The starting design is a nanobody of 117 residues, modelled against a 3-hydroxyacyl-ACP dehydratase from unclassified Flavobacteriales. All structures and outcomes here are model predictions, so experiments might show something different.

Target: MLINDFFTISDVNNEEGTIEAKIQLNASHQIFEGHFPENPITPGVVQIQIVKEIIESVLERTCLLKEMGRCKFMAILNPNENKEINIVLKHSIEDDILKISAQGSSIDKSVTFFKFNAKYA

Starting nanobody: QVQLVESGGGLVQSGDSLRLSCTASGRPLYAYAMGWYRQAPGKRRELVADIRITKRTNYADSVKGRFTISRDNTKDTVYLQMNSLKPEDTAVYYCNAHYPPSGEEYWGKGTQVTVSS

In silico complex, binder last:
Amino acid sequence: MLINDFFTISDVNNEEGTIEAKIQLNASHQIFEGHFPENPITPGVVQIQIVKEIIESVLERTCLLKEMGRCKFMAILNPNENKEINIVLKHSIEDDILKISAQGSSIDKSVTFFKFNAKYA
Amino acid sequence: QVQLVESGGGLVQSGDSLRLSCTASGRPLYAYAMGWYRQAPGKRRELVADIRITKRTNYADSVKGRFTISRDNTKDTVYLQMNSLKPEDTAVYYCNAHYPPSGEEYWGKGTQVTVSS
């Protein structure tokens, strides 16, 4: 579980099918062991897991990934360069399937780190 | 290991106010739903108020308008402001933190609130 270990939620709301979260990253986390000290790279699978854990926390349910749509990692997420990031999740439920459109960006929104669509059971 | 420590209980008169505090130690509980429960002698523990990570609150009908829950994540603390106290509010008040997806849960040891008429 990455929440409260690799990242913390500093602010979050869920209004009209949109979750908006600001999260802080732990640049000293053990997942970066073996990286160059000044250039840690947050793995794409970690970014996907962060989204899942935000969804679970806010919607107060477990989520099992059933389908991953087009997933783009558009910039390297270095927690030394961006200690806090924005995450925007558009969510809806259709036939008991939770559909998510996810985007992570820098606080000033000048850099997009990832975009993907996913379905959870 | 997480510990929840309540404070602010005591003996007060009907109509008085008290403020309970509950501080988490060990690790941050930002994602946890936090709340207050109470148990009077011979009765079941009942929810008083809770607060979600989105700051949504829920109150028992018996305390609506009199009690206010709030949280300060920078101090890992949840508060219960209790106004217009009544003798029927007499109970041990317990802090709770739980993570709904997994069911992981922590309880404080409780603080006594006694309201005399």
């Amino acid at each position: 579980m990455l929440i409260n270990d690799f990242f913390t939620i500093s602010d979050v709301n869920n209004e009209e099918g949109t979750i908006e979260a600001k999260i802080q990253l732990n640049a000293s986390h053990q997942i970066f062991e073996g990286h160059f000290p000044e250039n840690p790279i947050t793995p794409g699978v970690v970014q996907i897991q962060i989204v899942k854990e935000i969804i679970e926390s806010v919607l107060e349910r477990t989520c099992l990934l059933k389908e991953m749509g087009r997933c783009k990692f558009m910039a390297i997420l270095n927690p030394n360069e961006n200690k806090e990031i924005n995450i925007v999740l558009k969510h809806s439920i259709e036939d008991d399937i939770l559909k998510i459109s996810a985007q992570g960006s820098s606080i000033d929104k000048s850099v997009t780190f990832f975009k993907f669509n996913a379905k959870y059971a | 290991q997480v510990q929840l420590v309540e404070s602010g209980g005591g003996l007060v008169q009907s109509g008085d106010s008290l403020r309970l505090s509950c501080t988490a130690s060990g690790r941050p509980l930002y994602a946890y739903a936090m709340g207050w429960y109470r148990q009077a002698p011979g009765k079941r523990r009942e929810l008083v108020a809770d607060i979600r990570i989105t700051k949504r609150t829920n109150y028992a009908d018996s305390v609506k308008g009199r009690f206010t829950i709030s949280r300060d994540n920078t101090k890992d603390t949840v508060y219960l402001q209790m106004n217009s106290l009544k003798p029927e509010d007499t109970a041990v008040y317990y802090c709770n933190a739980h993570y709904p997806p997994s069911g992981e849960e922590y309880w404080g040891k409780g603080t006594q609130v006694t309201v005399s008429s």

Numbering runs sequentially along each chain, without an antibody scheme. In the nanobody's CDR1, the backbone of Pro28 hydrogen-bonds to target Asn4, Tyr30 rests on Thr8, and Ala31 meets Ile3. In CDR2, Arg52 forms a salt bridge with target Glu60, Ile53 lies against Val12, Ser57 and Val58, and Thr54 touches Asn13. In CDR3, Tyr99 contacts target Met1 and Ser57, hydrogen-bonding to the latter, while Pro100 meets Glu60 and Pro101 meets Glu56 and Arg61.

Every change is to the nanobody, and each variant is built on and compared with the running best, initially this design.

What happens when CDR1 takes P28A/Y30I/A31S?

Result: The variant is more likely to bind, by the model, and becomes the running best. Ile30 lies on target Ile9 and Ser10 instead of Thr8, and Ser31 trades contact with Ile3 for a hydrogen bond to Asn4. Ala28 loses the backbone bond to Asn4, and Pro101 leaves Arg61. The new contacts may outweigh these losses, but no single change can take the credit.

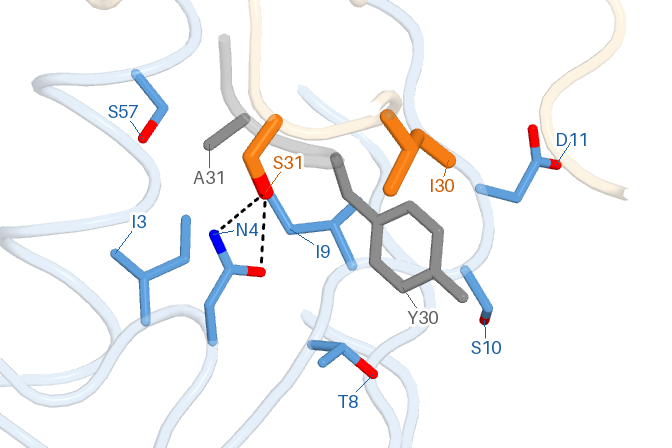
Y30I and A31S near target Ile3, Asn4, Thr8, Ile9 and Ser10, with old side chains gray, new ones orange and target residues blue. In every panel, a dashed line is a polar contact in that particular model; only those that persist from model to model count as bonds in the text.

How does R27K/Y32S, in the same loop, compare?

Result: By the model, it is less likely to bind. Neither arginine nor lysine at 27 has a lasting contact. Tyr32 only grazes target Asn4, whereas Ser32 meets Ser57 in a shifted pose. Nanobody Arg52, Ile53 and Thr74 gain contacts, but Ile30 and Ser31 lose theirs, suggesting that the tyrosine helps position CDR1.

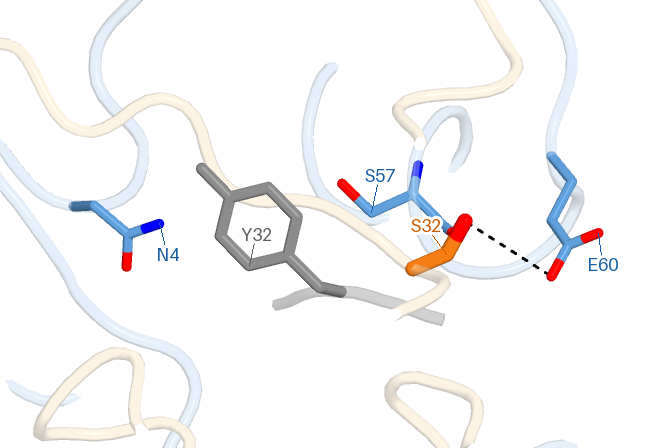
Y32S with target Asn4, Ser57 and Glu60.

What about A33V alone, also in CDR1?

Result: Predicted binding becomes less likely. Valine, like alanine, only brushes target Glu60. Nanobody Arg52, Ile53 and Pro101 gain contacts, but Ile30 leaves target Ile9 and Ser10, and Ile53 leaves Ser57. In this setting, the extra bulk may nudge the neighbouring residues.

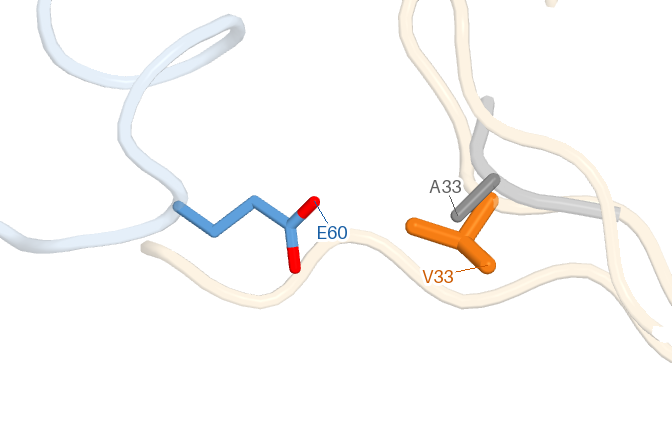
A33V beside target Glu60.

Where does I30F/Y99N/P101E, spanning CDR1 and CDR3, lead?

Result: The model finds this variant far less likely to bind and cannot place it reliably. The changes replace the residues touching target Ile9, Ser10, Ser57 and Glu56. A glutamate near Glu56 could be repelled, though the causes cannot be separated.

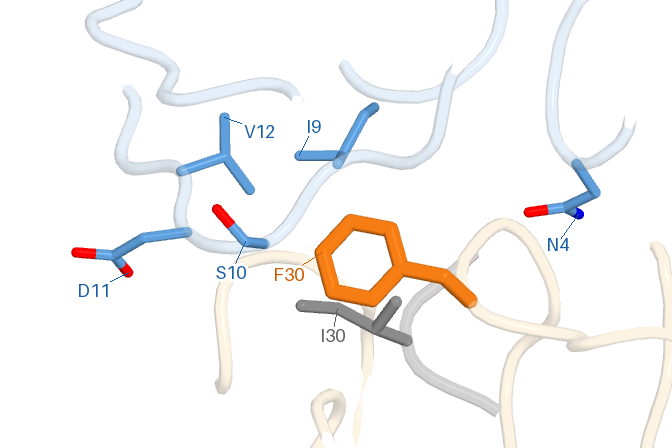
I30F with target Asn4 and Ile9 through Val12.

How does the interface respond to S31A/Y32R/I53L?

Result: Binding is much less likely, by the model. Ala31 lacks the hydrogen bond to target Asn4, Arg32 just skims Ser57, and Leu53 keeps Val12 and Ser57 but misses Val58. The pose moves, bringing nanobody Leu29 and the Ile30 backbone to Asn4, and Pro100 to Ile3. Meanwhile Ile30 leaves Ser10 and Tyr99 loses Ser57 entirely, which may be the heavier cost.

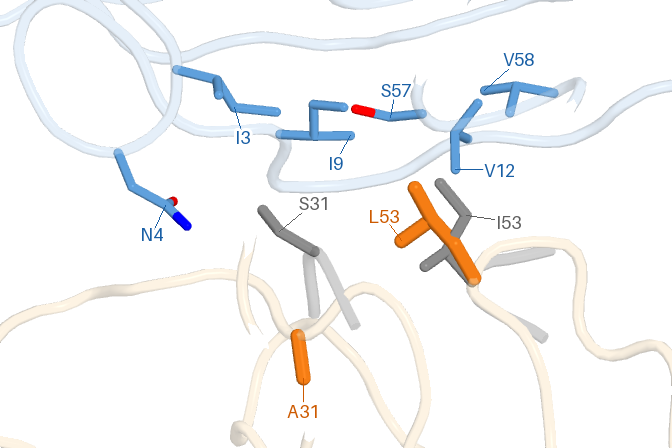
I53L and S31A with target Ile3, Asn4, Val12, Ser57 and Val58.

What does Y99R/P100R/E105D do in CDR3?

Result: This variant is less likely to bind, by the model. Arg99 still hydrogen-bonds to target Ser57 but rests on Ile3. Arg100 lies against Glu60, as proline does, without a salt bridge, and position 105 stays out of contact. The added positive charge may not make up for losing the aromatic ring and proline's rigidity.

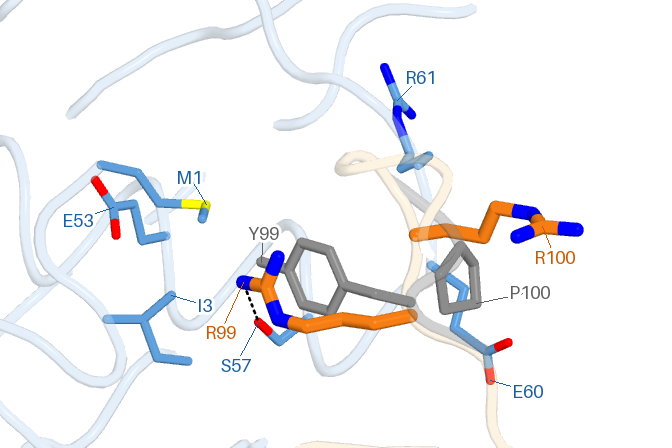
Y99R and P100R with target Ile3, Glu53, Ser57, Glu60 and Arg61.

And R27Q/S31A/P101Y?

Result: The predicted chance of binding falls sharply, and no dependable pose emerges. Arg27 has no lasting contact to lose, but alanine cannot make Ser31's bond to target Asn4. Tyrosine may also crowd the spot where Pro101 meets Glu56.

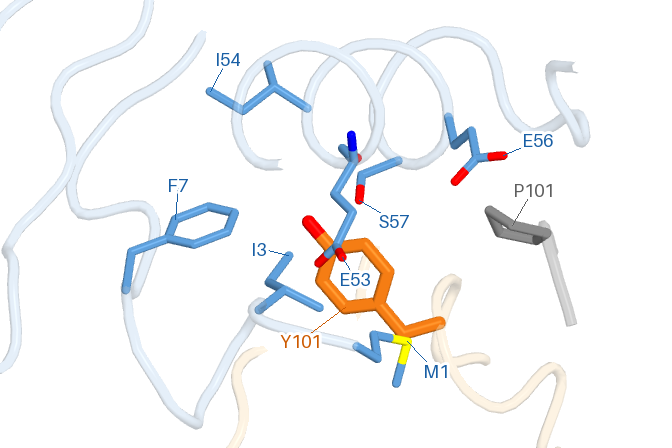
P101Y, with the variant laid onto the earlier design's pose, near target Glu53, Glu56 and Ser57.

What follows from A33V/R52H, near target Glu60?

Result: The variant is far less likely to bind, by the model, and its position is uncertain. Histidine is shorter than arginine and mostly uncharged, so it is a poor partner for Glu60. Losing that salt bridge plausibly explains why the drop exceeds that of A33V alone.

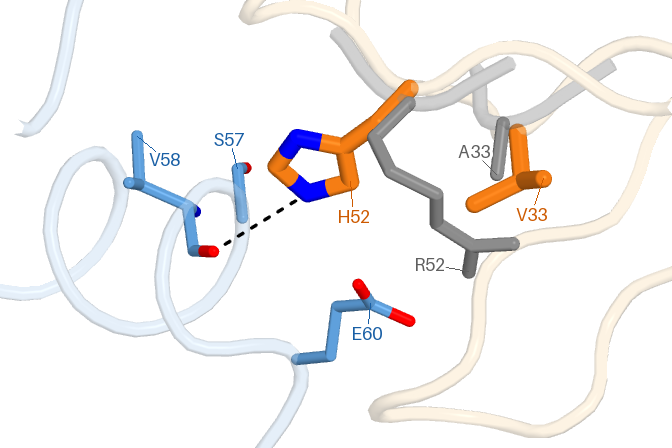
R52H and A33V with target Ser57, Val58 and Glu60.

How does Y99T fare by itself?

Result: The model rates it much less likely to bind. Thr99 touches target Ile3 but neither rests on nor bonds to Ser57. New CDR1 contacts with Asn4 and Ile9 do not compensate. Threonine has a hydroxyl but apparently lacks tyrosine's reach.

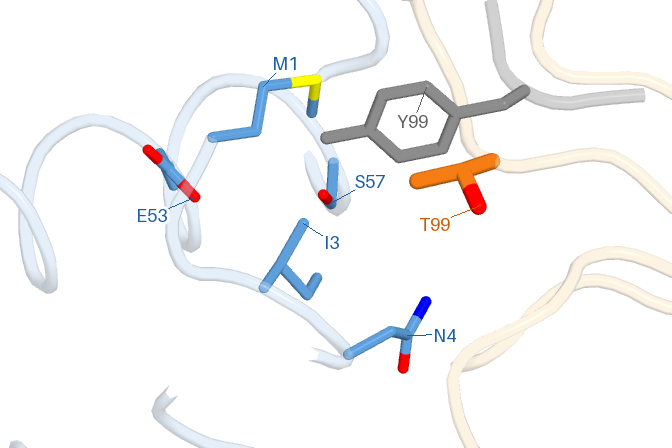
Y99T with target Met1, Ile3, Asn4 and Ser57.

What if CDR1 takes S31I/A33V?

Result: This pair is more likely to bind, by the model, and is the new running best. Ile31 gives up the hydrogen bond to target Asn4 and nestles against both Ile3 and Asn4. Val33 still only brushes Glu60, while Arg52 adds close contact with it. Since this variant differs from A33V alone only at 31, the isoleucine appears responsible, probably by covering hydrophobic Ile3.

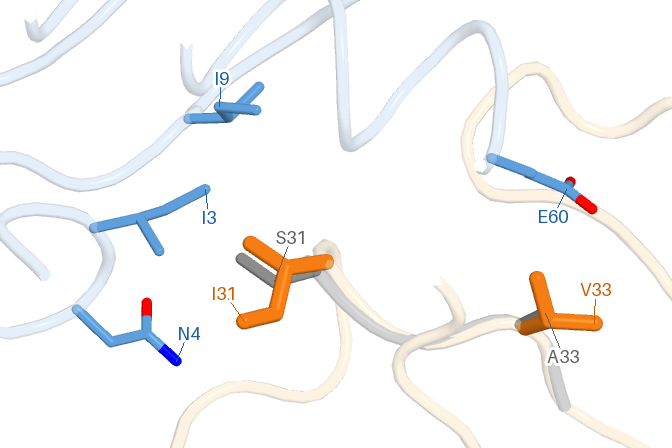
S31I and A33V with target Ile3, Asn4, Ile9 and Glu60.

What comes of I30S, next door?

Result: By the model, binding becomes more likely, and the running best now includes Ser30. Isoleucine lies on target Ile9 and Ser10, whereas serine hydrogen-bonds to the backbone of Ile9. The Ala28 backbone also regains the bond to Asn4. A small hydroxyl side chain seems to suit this strand's backbone and may let the loop settle closer.

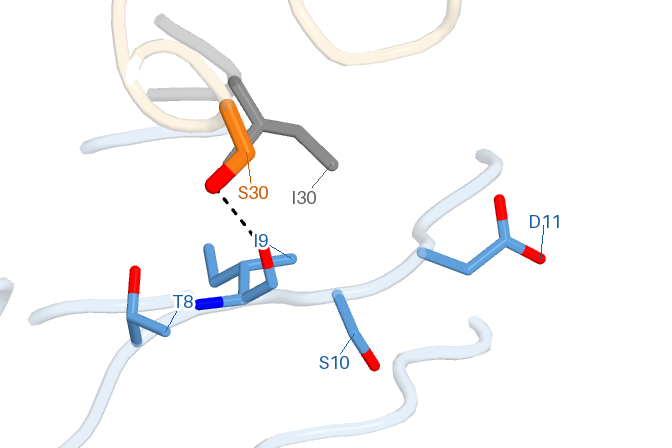
I30S with target Thr8, Ile9, Ser10 and Asp11.

How does R27K/I31V/V33W compare?

Result: It is far less likely to bind, by the model, which finds no convincing placement. Arg27 only skims target Asn4 in the running best. Valine at 31 offers less surface to Ile3, and tryptophan may be too large beside Glu60, but neither explanation is tested alone.

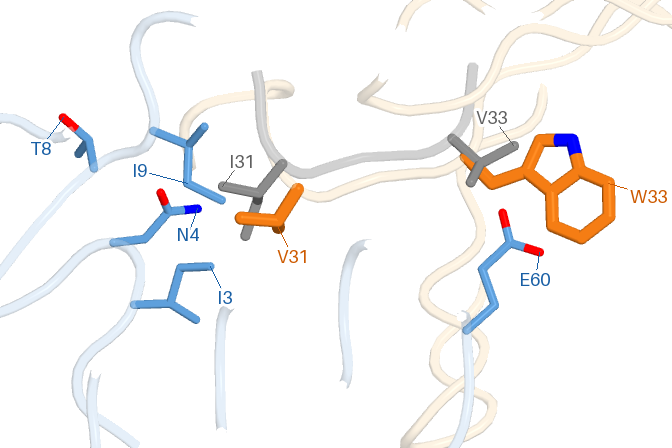
I31V and V33W with target Ile3, Asn4, Ile9 and Glu60.

What happens with Y99F/P100F?

Result: The model makes binding much less likely. Phe99 has no hydroxyl for target Ser57 and rests on Met1 instead. Phe100 keeps proline's contact with Glu60. The lost hydrogen bond is a reasonable suspect, although removing proline may contribute.

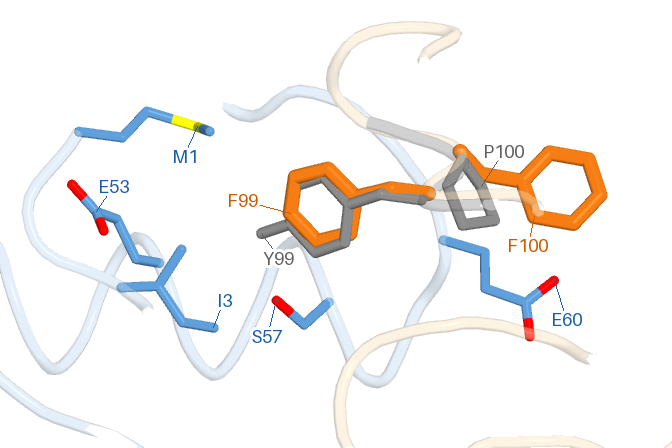
Y99F and P100F with target Met1, Ser57 and Glu60.

What is the effect of V33D?

Result: Predicted binding is far less likely. In place of valine's light touch, aspartate puts a negative charge close to target Glu60. Repulsion probably outweighs a new salt bridge from nanobody Lys55 to target Asp11.

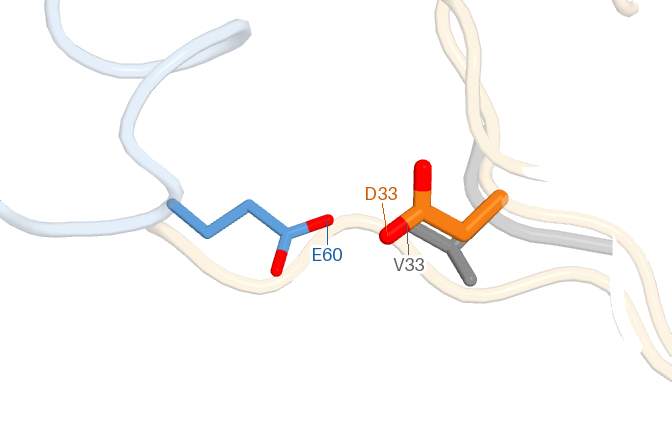
V33D beside target Glu60.

How about Y99S?

Result: With serine, the variant is much less likely to bind, by the model. Both contacts with target Ser57 disappear, and nothing steady replaces them. As with threonine, the hydroxyl seems to sit on too short a side chain.

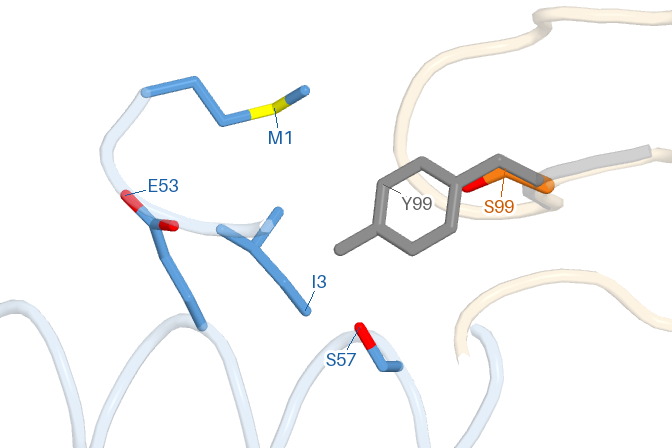
Y99S with target Met1, Ile3, Glu53 and Ser57.

What does S30D/Y99H do?

Result: Here the modelled likelihood of binding drops steeply. Asp30 touches target Ile9 but loses the bond to its backbone. His99 keeps a hydrogen bond to Ser57 without lying against it as tyrosine does. Either loss could matter, and that bond alone does not preserve the result.

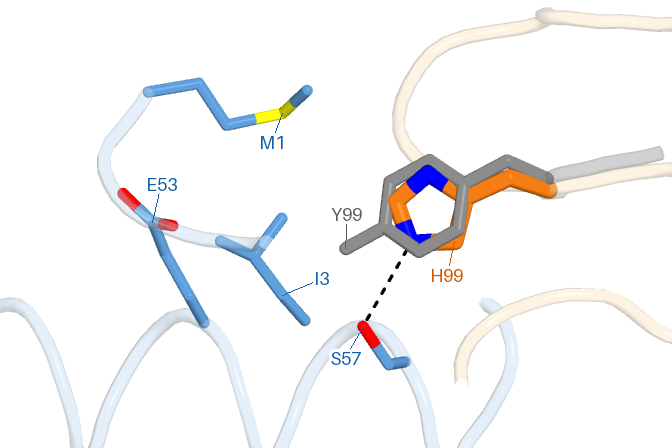
Y99H with target Met1, Ile3, Glu53 and Ser57.

The best design overall is the running best reached with I30S, carrying P28A/Y30S/A31I/A33V relative to the start. By the model, it is far more likely to bind than the starting nanobody, and its interface is predicted with confidence.

Final nanobody: QVQLVESGGGLVQSGDSLRLSCTASGRALSIYVMGWYRQAPGKRRELVADIRITKRTNYADSVKGRFTISRDNTKDTVYLQMNSLKPEDTAVYYCNAHYPPSGEEYWGKGTQVTVSS

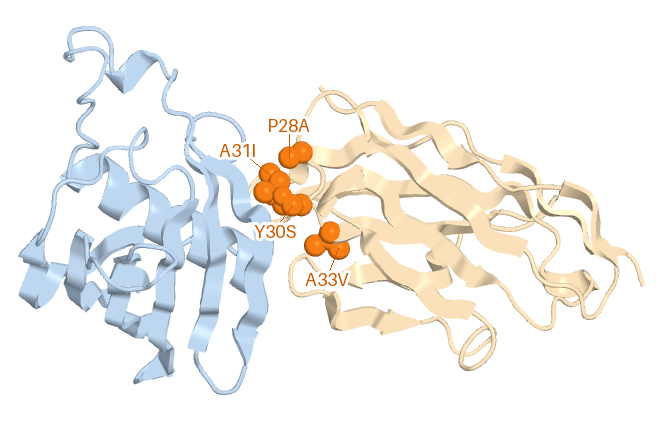
The whole final complex, with the target pale blue, the nanobody pale orange and the side chains that differ from the start as orange spheres.

What does this target want from a binder? In CDR1, the predictions favor a small hydroxyl at 30 for the backbone of target Ile9, a hydrophobic isoleucine at 31 against Ile3 and Asn4, and a backbone at 28 that can reach Asn4. In CDR3, they favor tyrosine at 99, which both lies against Ser57 and hydrogen-bonds to it.

They also support keeping Arg52 for target Glu60, Ile53 for Val12, Ser57 and Val58, and the prolines at 100 and 101 along Glu56, Glu60 and Arg61, although these are only ever changed alongside other residues. The predictions argue against short side chains at 99 and negative charge at 33 and, less certainly, against great bulk at 33 or replacing Tyr32.